# Mutating a nanobody against tryptophan synthase subunit alpha

The target was tryptophan synthase subunit alpha from Providencia, possibly a single domain of it.

Target sequence: MKITYRHEENQDIIELAYTILEKDNLRYALESVTRKADVEIKTYGFIFKRTIIIGQPDQIQIAGKALARRYSH

Starting nanobody, numbered sequentially along the chain: QWQLVESGGGLVQAGGSLRLSCTASGFSISGYSFGWYRQTAGNEREWVALITIYGDTNYADSVKGRFTISRDNAKNTVYLQMNSLKPEDTAVYYCTAREQLIENSNPPYWGQGTPVTVSS

The two are predicted to dock like this:
């Protein structure tokens, strides 16, 4: 899975690029994100998936920490 | 019509308390996470607090230990208890509601705001 950060004018974005084989592990990570941060989530693709997480900079920082904790274990 | 209506704002002296309410009409809050934001003139909205559909909460560092967010699904209402108020808490307070989804979330609903003034 590849994770990228982007800073846009009024919002920050985390982009996750992954395959369908990683979908279930990512589901648990995204649930953790939604329990901690007020963010918008959009998912695209079938076998090769892309998920973008969008929010204010402080919310994206919280989301990023939640993702890092889930994947560091 | 789907609506969020904030109430409970007003004028209070520093050190005082207020309880804000955010009541939803036209939909049940049970599937929604809620946030409180605040805004002063000429500035962007600042995140204050979050409560999830499961009751998990999170707060901005500037309000931790002073503010408490809660929800009562039976009353279709979310609350912000604000204690130990400071002049820097002066703002218009807005509630937001977002479906708690992990794939394709919709834009959030916003209330119209309730003004809070904290005098020194």

All structures and binding effects here were computed; none was measured.

## Design 1: S105L

Binder Ser105, in CDR3, hydrogen-bonded to the backbone of target strand residue Ile41 through both its backbone and its hydroxyl. The predicted call on S105L: far worse. No reliable pose emerged. Leucine has no hydroxyl and may have crowded the backbone pairing.

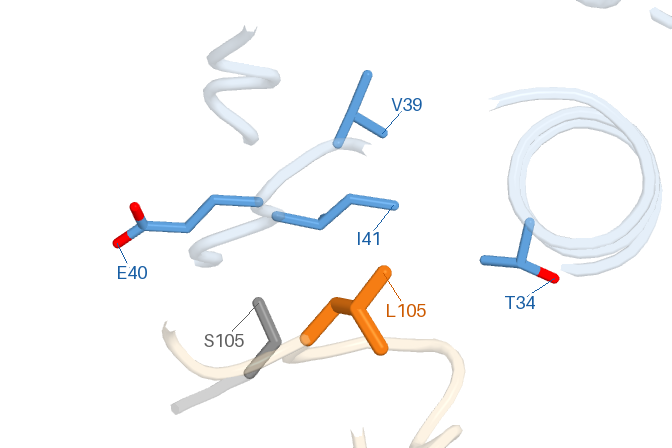
S105L beside target Val39, Glu40 and Ile41, with the old side chain gray, the new one orange and target residues blue. Here and below, any dashes link polar atoms that lie close in one sampled model; the text follows the consensus of the predictions, so the two can differ.

## Design 2: N58E and S105I

Binder Asn58, in CDR2, hydrogen-bonded to the backbone of target Lys36, while Ser105 held target Ile41. With N58E and S105I included, the binder was expected to fall far short of the running best, still the starting design. Its placement was uncertain, and neither mutation could be blamed separately.

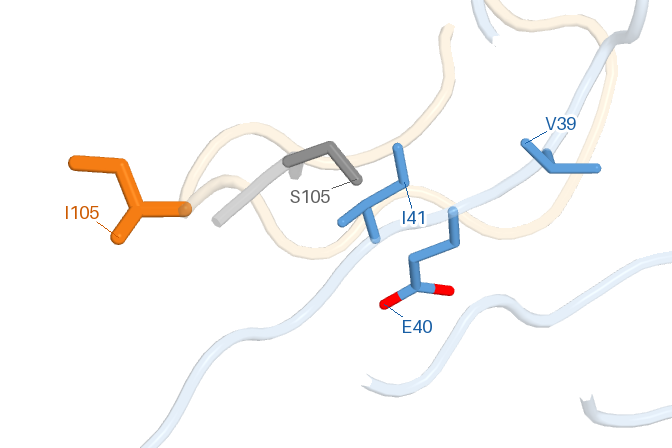
S105I laid onto the earlier pose, near target Val39, Glu40 and Ile41.

## Design 3: N58Y and R98M

Binder Asn58 bonded to target Lys36. In CDR3, Arg98 formed a salt bridge with target Asp38, bonded to the Val39 backbone and lay against Val39 and Glu40. By the model's reckoning, the N58Y/R98M variant was a much weaker binder. It had no dependable pose. Losing a positive charge beside two acidic residues plausibly hurt, though N58Y may have contributed.

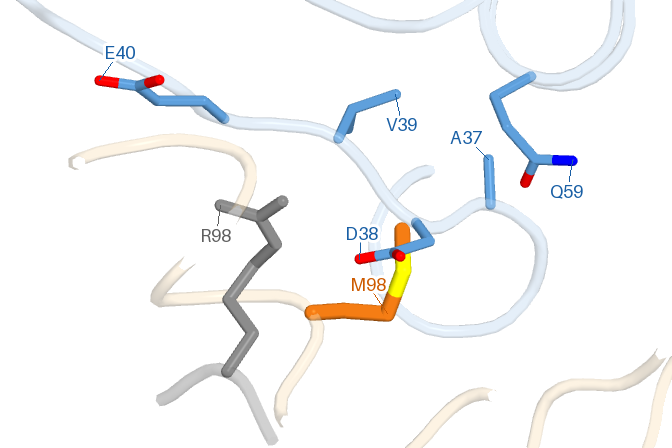
R98M laid onto the earlier pose, near target Asp38, Val39 and Glu40.

## Design 4: Q100L and E103D

In CDR3, Gln100 grazed target Thr34 and Arg35, and the Glu103 backbone hydrogen-bonded to target Lys42 and Thr43. The binder received Q100L and E103D, and predicted binding was impaired. The new contacts were too uncertain to explain why.

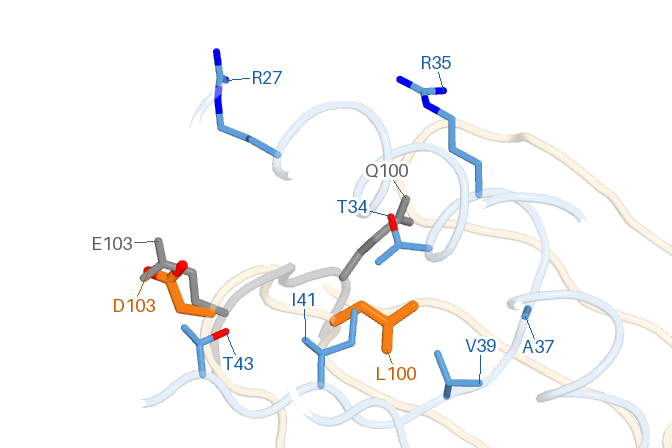
Q100L and E103D with target Thr34, Arg35 and Thr43.

## Design 5: I102Q and E103I

Binder Ile102 rested against Arg27, Leu30 and Glu31 on a target helix, while Glu103 paired with target Lys42 and Thr43. Versus the running best, the I102Q/E103I variant was predicted to be the weaker binder. No clear pose resulted. Polar glutamine may have suited the helix patch poorly, but its effect was not isolated.

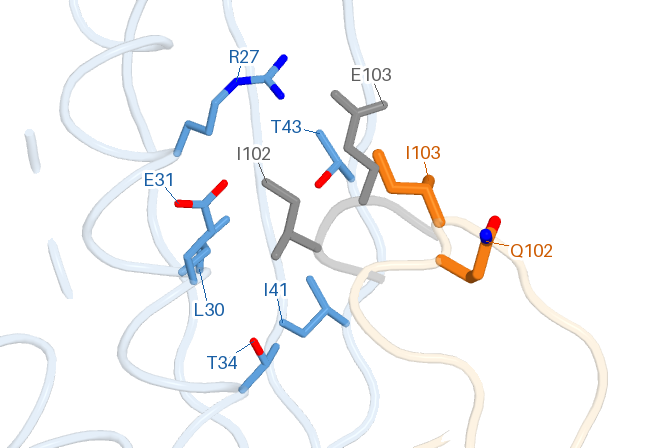
I102Q and E103I laid onto the earlier pose, near target Arg27, Leu30, Glu31 and Thr43.

## Design 6: E103V and S105Y

Binder Glu103 and Ser105 together hydrogen-bonded along target Ile41 to Thr43. Per the model, E103V with S105Y probably impaired recognition severely. The binder could not be placed reliably, perhaps because this row of bonds was disrupted.

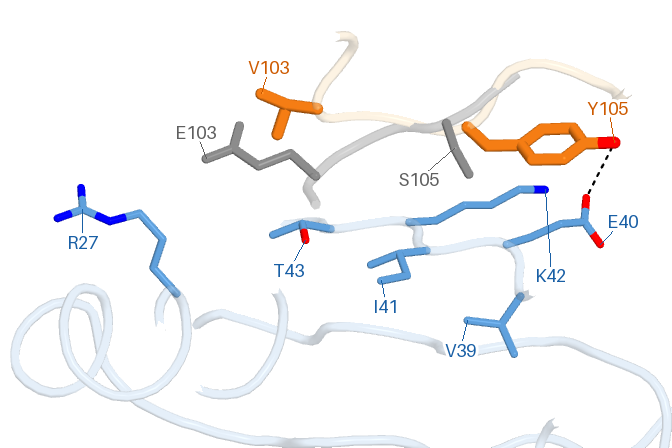
E103V and S105Y with target Ile41, Lys42 and Thr43.

## Design 7: S105Y

S105Y alone replaced the binder serine that bonded to target Ile41. The computed call: far worse. Again the pose was unresolved. Tyrosine was enough for a large loss without E103V, probably because its ring carries the hydroxyl too far out to replace serine's.

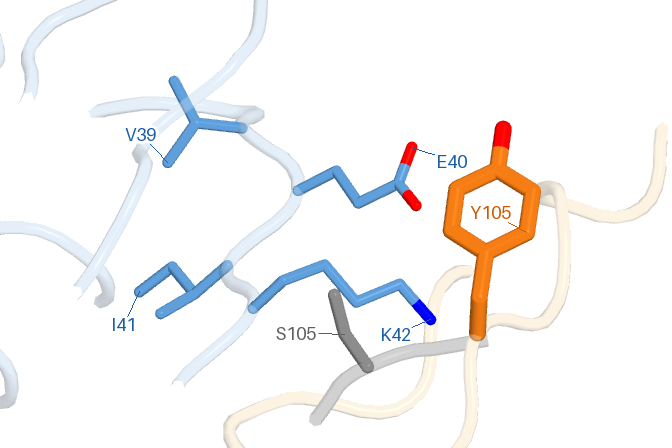
S105Y laid onto the earlier pose, near target Val39 to Lys42.

## Design 8: S105D

S105D exchanged the binder hydroxyl facing target Ile41 for a carboxylate. As long as it was included, the binder was expected to underperform the running best. No trustworthy pose emerged, though the loss was smaller than with leucine or tyrosine. Aspartate is compact, but presumably could not donate serine's hydrogen bond and may have been repelled by target Glu40.

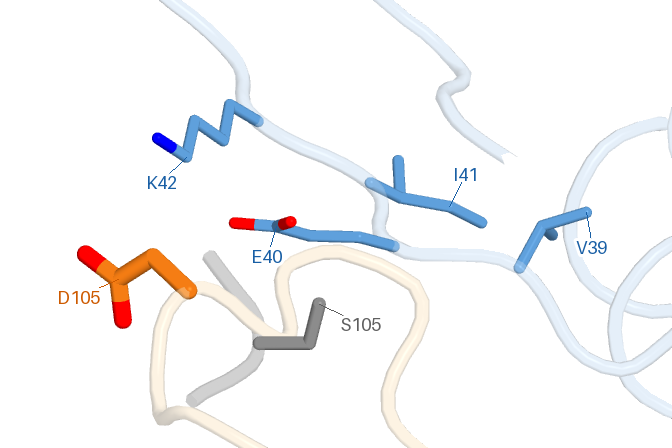
S105D with target Glu40, Ile41 and Lys42.

## Design 9: I102F

Binder Ile102 touched target Arg27, Leu30 and Glu31. By the model's reckoning, the I102F variant bound about as well as the running best, and it was not kept. Phe102 retained only the Glu31 contact, so the contacts alone did not explain the tie.

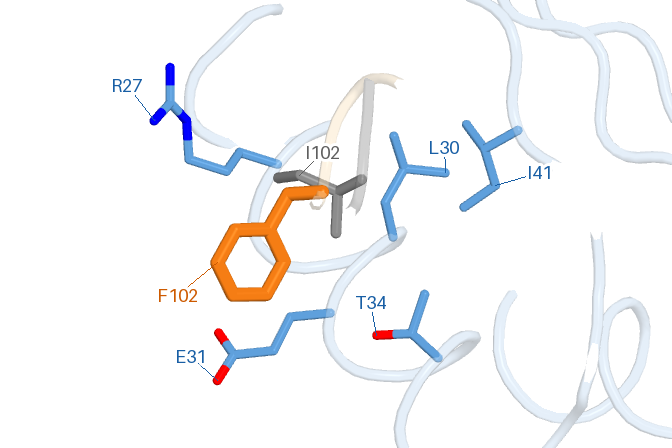
I102F with target Arg27, Leu30 and Glu31.

## Design 10: S105T

Binder Ser105, with its backbone and hydroxyl bonds to target Ile41, was changed by S105T. Predicted binding was enhanced, and this design became the running best. Thr105 kept those bonds, nestled against Ile41 and added a hydrogen bond from its backbone to target Lys42. Alone among the replacements here, threonine holds a hydroxyl where serine does, which likely let its methyl add packing without sacrificing a bond.

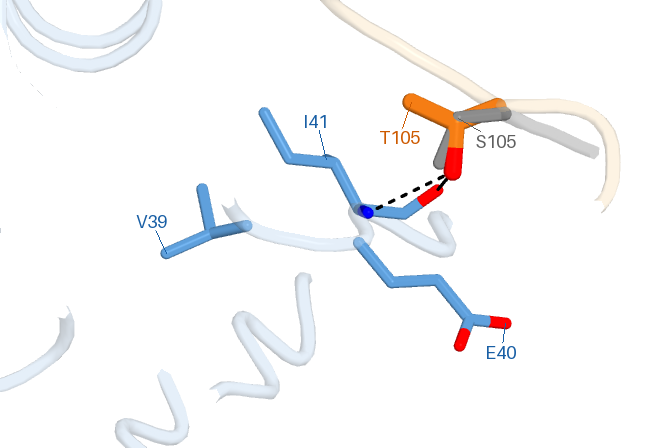
S105T with target Val39, Glu40 and Ile41.

## Design 11: L101R and T105Y

Binder Leu101 only brushed target Thr34 and Ile41, whereas Thr105 bonded to Ile41 and Lys42. Versus the running best, the L101R/T105Y variant was modelled as much the weaker binder. It lacked a credible pose. Tyrosine's earlier showing at 105 could account for this, leaving the effect of L101R unknown.

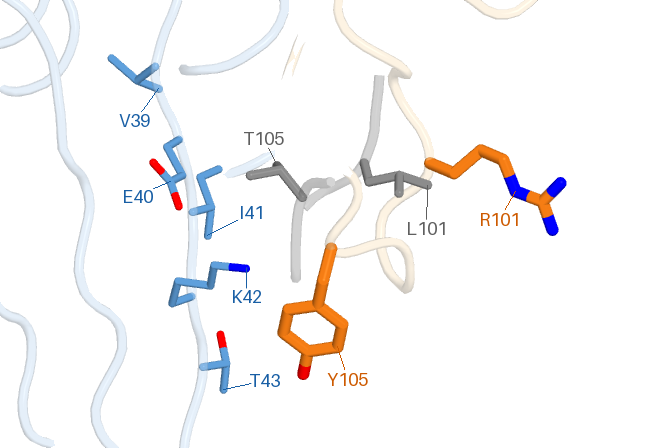
L101R and T105Y laid onto the earlier pose, near target Val39 to Thr43.

## Design 12: N104T

Binder Asn104, in CDR3, hydrogen-bonded to the backbone of target Thr43. Per the model, N104T probably impaired recognition. Thr104 made the same contact, but neighboring Thr105 lost its bond to target Lys42. The shorter, branched side chain may have tugged the loop out of position.

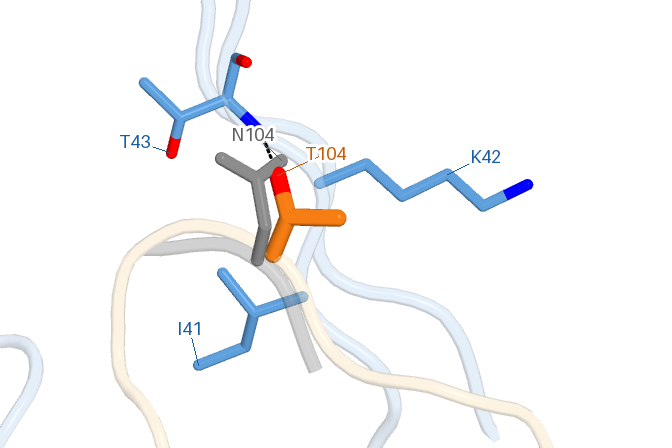
N104T with target Ile41, Lys42 and Thr43.

## Design 13: Y54I and E103V

Binder Tyr54, in CDR2, lay against target Arg35, and the Glu103 backbone bonded to target Thr43. The predicted call on Y54I with E103V: far worse. No firm pose was found. Aromatic rings pack well against arginine, so losing tyrosine may have mattered, but neither mutation was tested alone.

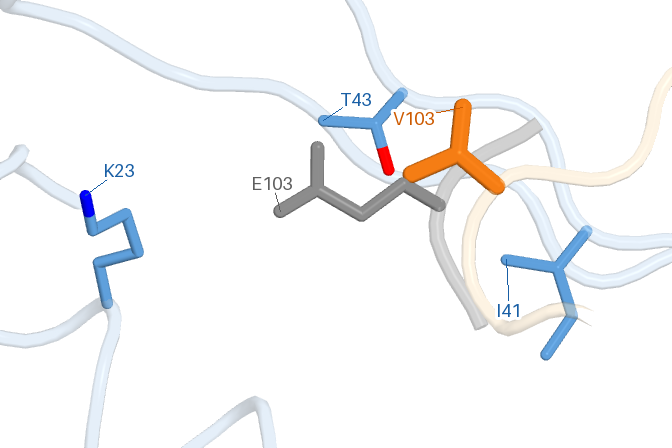
E103V with target Lys23, Ile41 and Thr43.

## Design 14: I102F

In the binder carrying Thr105, Ile102 still touched target Arg27, Leu30 and Glu31. With I102F included, the binder was expected to underperform the running best. Phe102 reached Arg27 and Glu31 but missed Leu30, as it had in design 9. Neutral there and harmful here, the ring seemed to be tolerated or not depending on the surrounding loop.

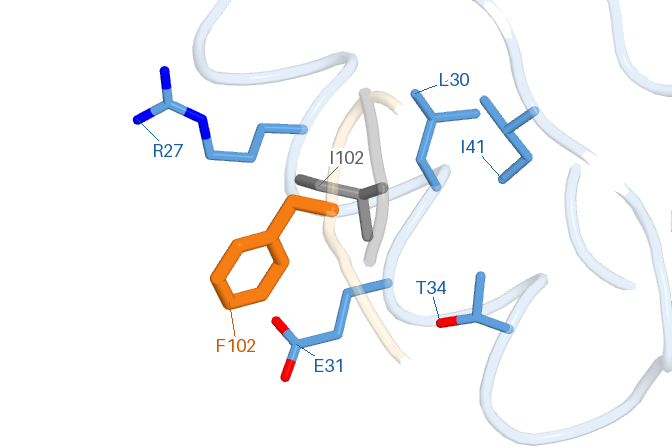
I102F with target Arg27, Leu30, Glu31 and Thr34.

## Design 15: N104T and N106G

Binder Asn104 bonded to the backbone of target Thr43, while Asn106 had no consistent target contact. By the model's reckoning, the N104T/N106G variant was a stronger binder, and it became the running best.

Thr104 only skimmed target Thr34 and Ile41, and Gly106 hardly reached target Glu40. Elsewhere, binder Leu50 and Arg98 gained packing against target Asp38, as did Glu103 against target Arg27. Arg98 lost its bond to the target's Val39 backbone, and Ile102 left target Arg27 and Leu30. Only N106G separated this design from design 12, so glycine helped when Thr104 was present, perhaps by letting the loop settle differently. It was not tested without Thr104.

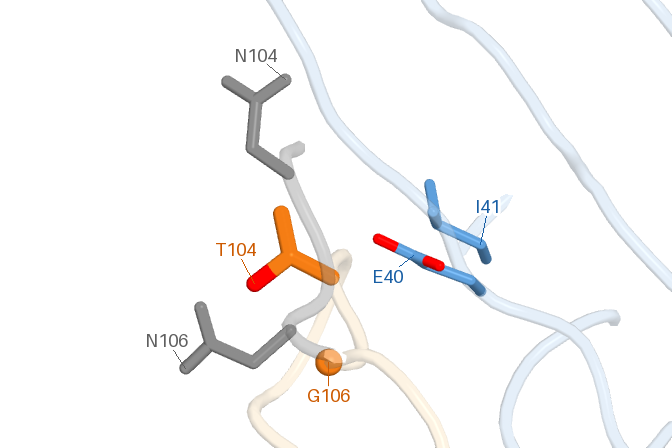
N104T and N106G near target Glu40 and Ile41, with the old binder laid onto the new pose.

## Design 16: E103F

Binder Glu103, now resting against target Arg27, was changed by E103F. What followed was a drop in predicted binding. Phe103 still touched Arg27, so the loss may have reflected the removal of a negative charge near that arginine.

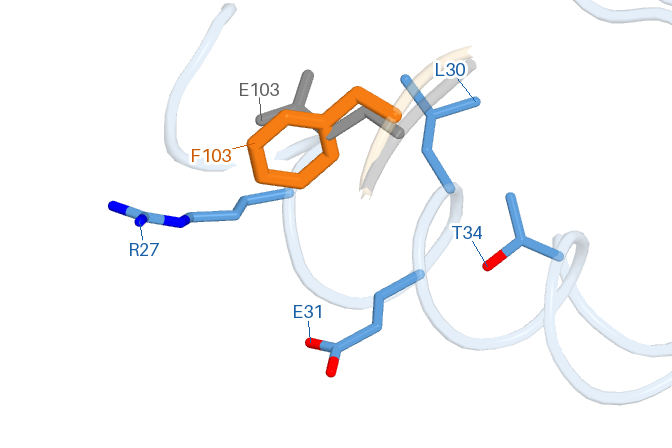
E103F with target Arg27, Leu30 and Glu31.

## The final design and what the target wants

Design 15, carrying N104T, S105T and N106G, was the overall best. It was predicted to bind far better than the start, with moderate confidence in the modelled interface.

Final sequence: QWQLVESGGGLVQAGGSLRLSCTASGFSISGYSFGWYRQTAGNEREWVALITIYGDTNYADSVKGRFTISRDNAKNTVYLQMNSLKPEDTAVYYCTAREQLIETTGPPYWGQGTPVTVSS

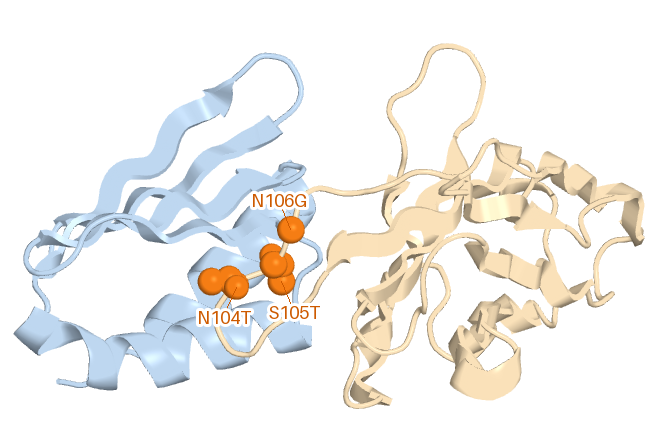
The final complex, with the target pale blue, the binder pale orange and the side chains changed from the start as orange spheres.

The predictions favored a small hydroxyl side chain at binder position 105, preferably threonine, which in the final model bonded to the target backbone at Val39 and Ile41 and touched Thr34. They also favored Gly106 together with Thr104, and keeping Ile102 and acidic Glu103 against target helix residues Glu31 and Arg27, respectively.

Other positions carried the modelled interface without being tested singly. Binder Arg98 and framework Tyr37 met target Asp38 with a positive charge and a hydrogen bond. Aromatic Tyr54 and acidic Asp56 engaged target Arg35, polar Asn58 and Gln100 bonded to the target backbone at Lys36 and Thr34, and framework Trp47 covered target Gln59 and Ile62.

The predictions argued against bulky, purely hydrophobic or acidic residues at 105, phenylalanine at 102 or 103, and Thr104 without Gly106. Paired mutations also suggested caution in replacing Tyr54, Asn58 or Arg98.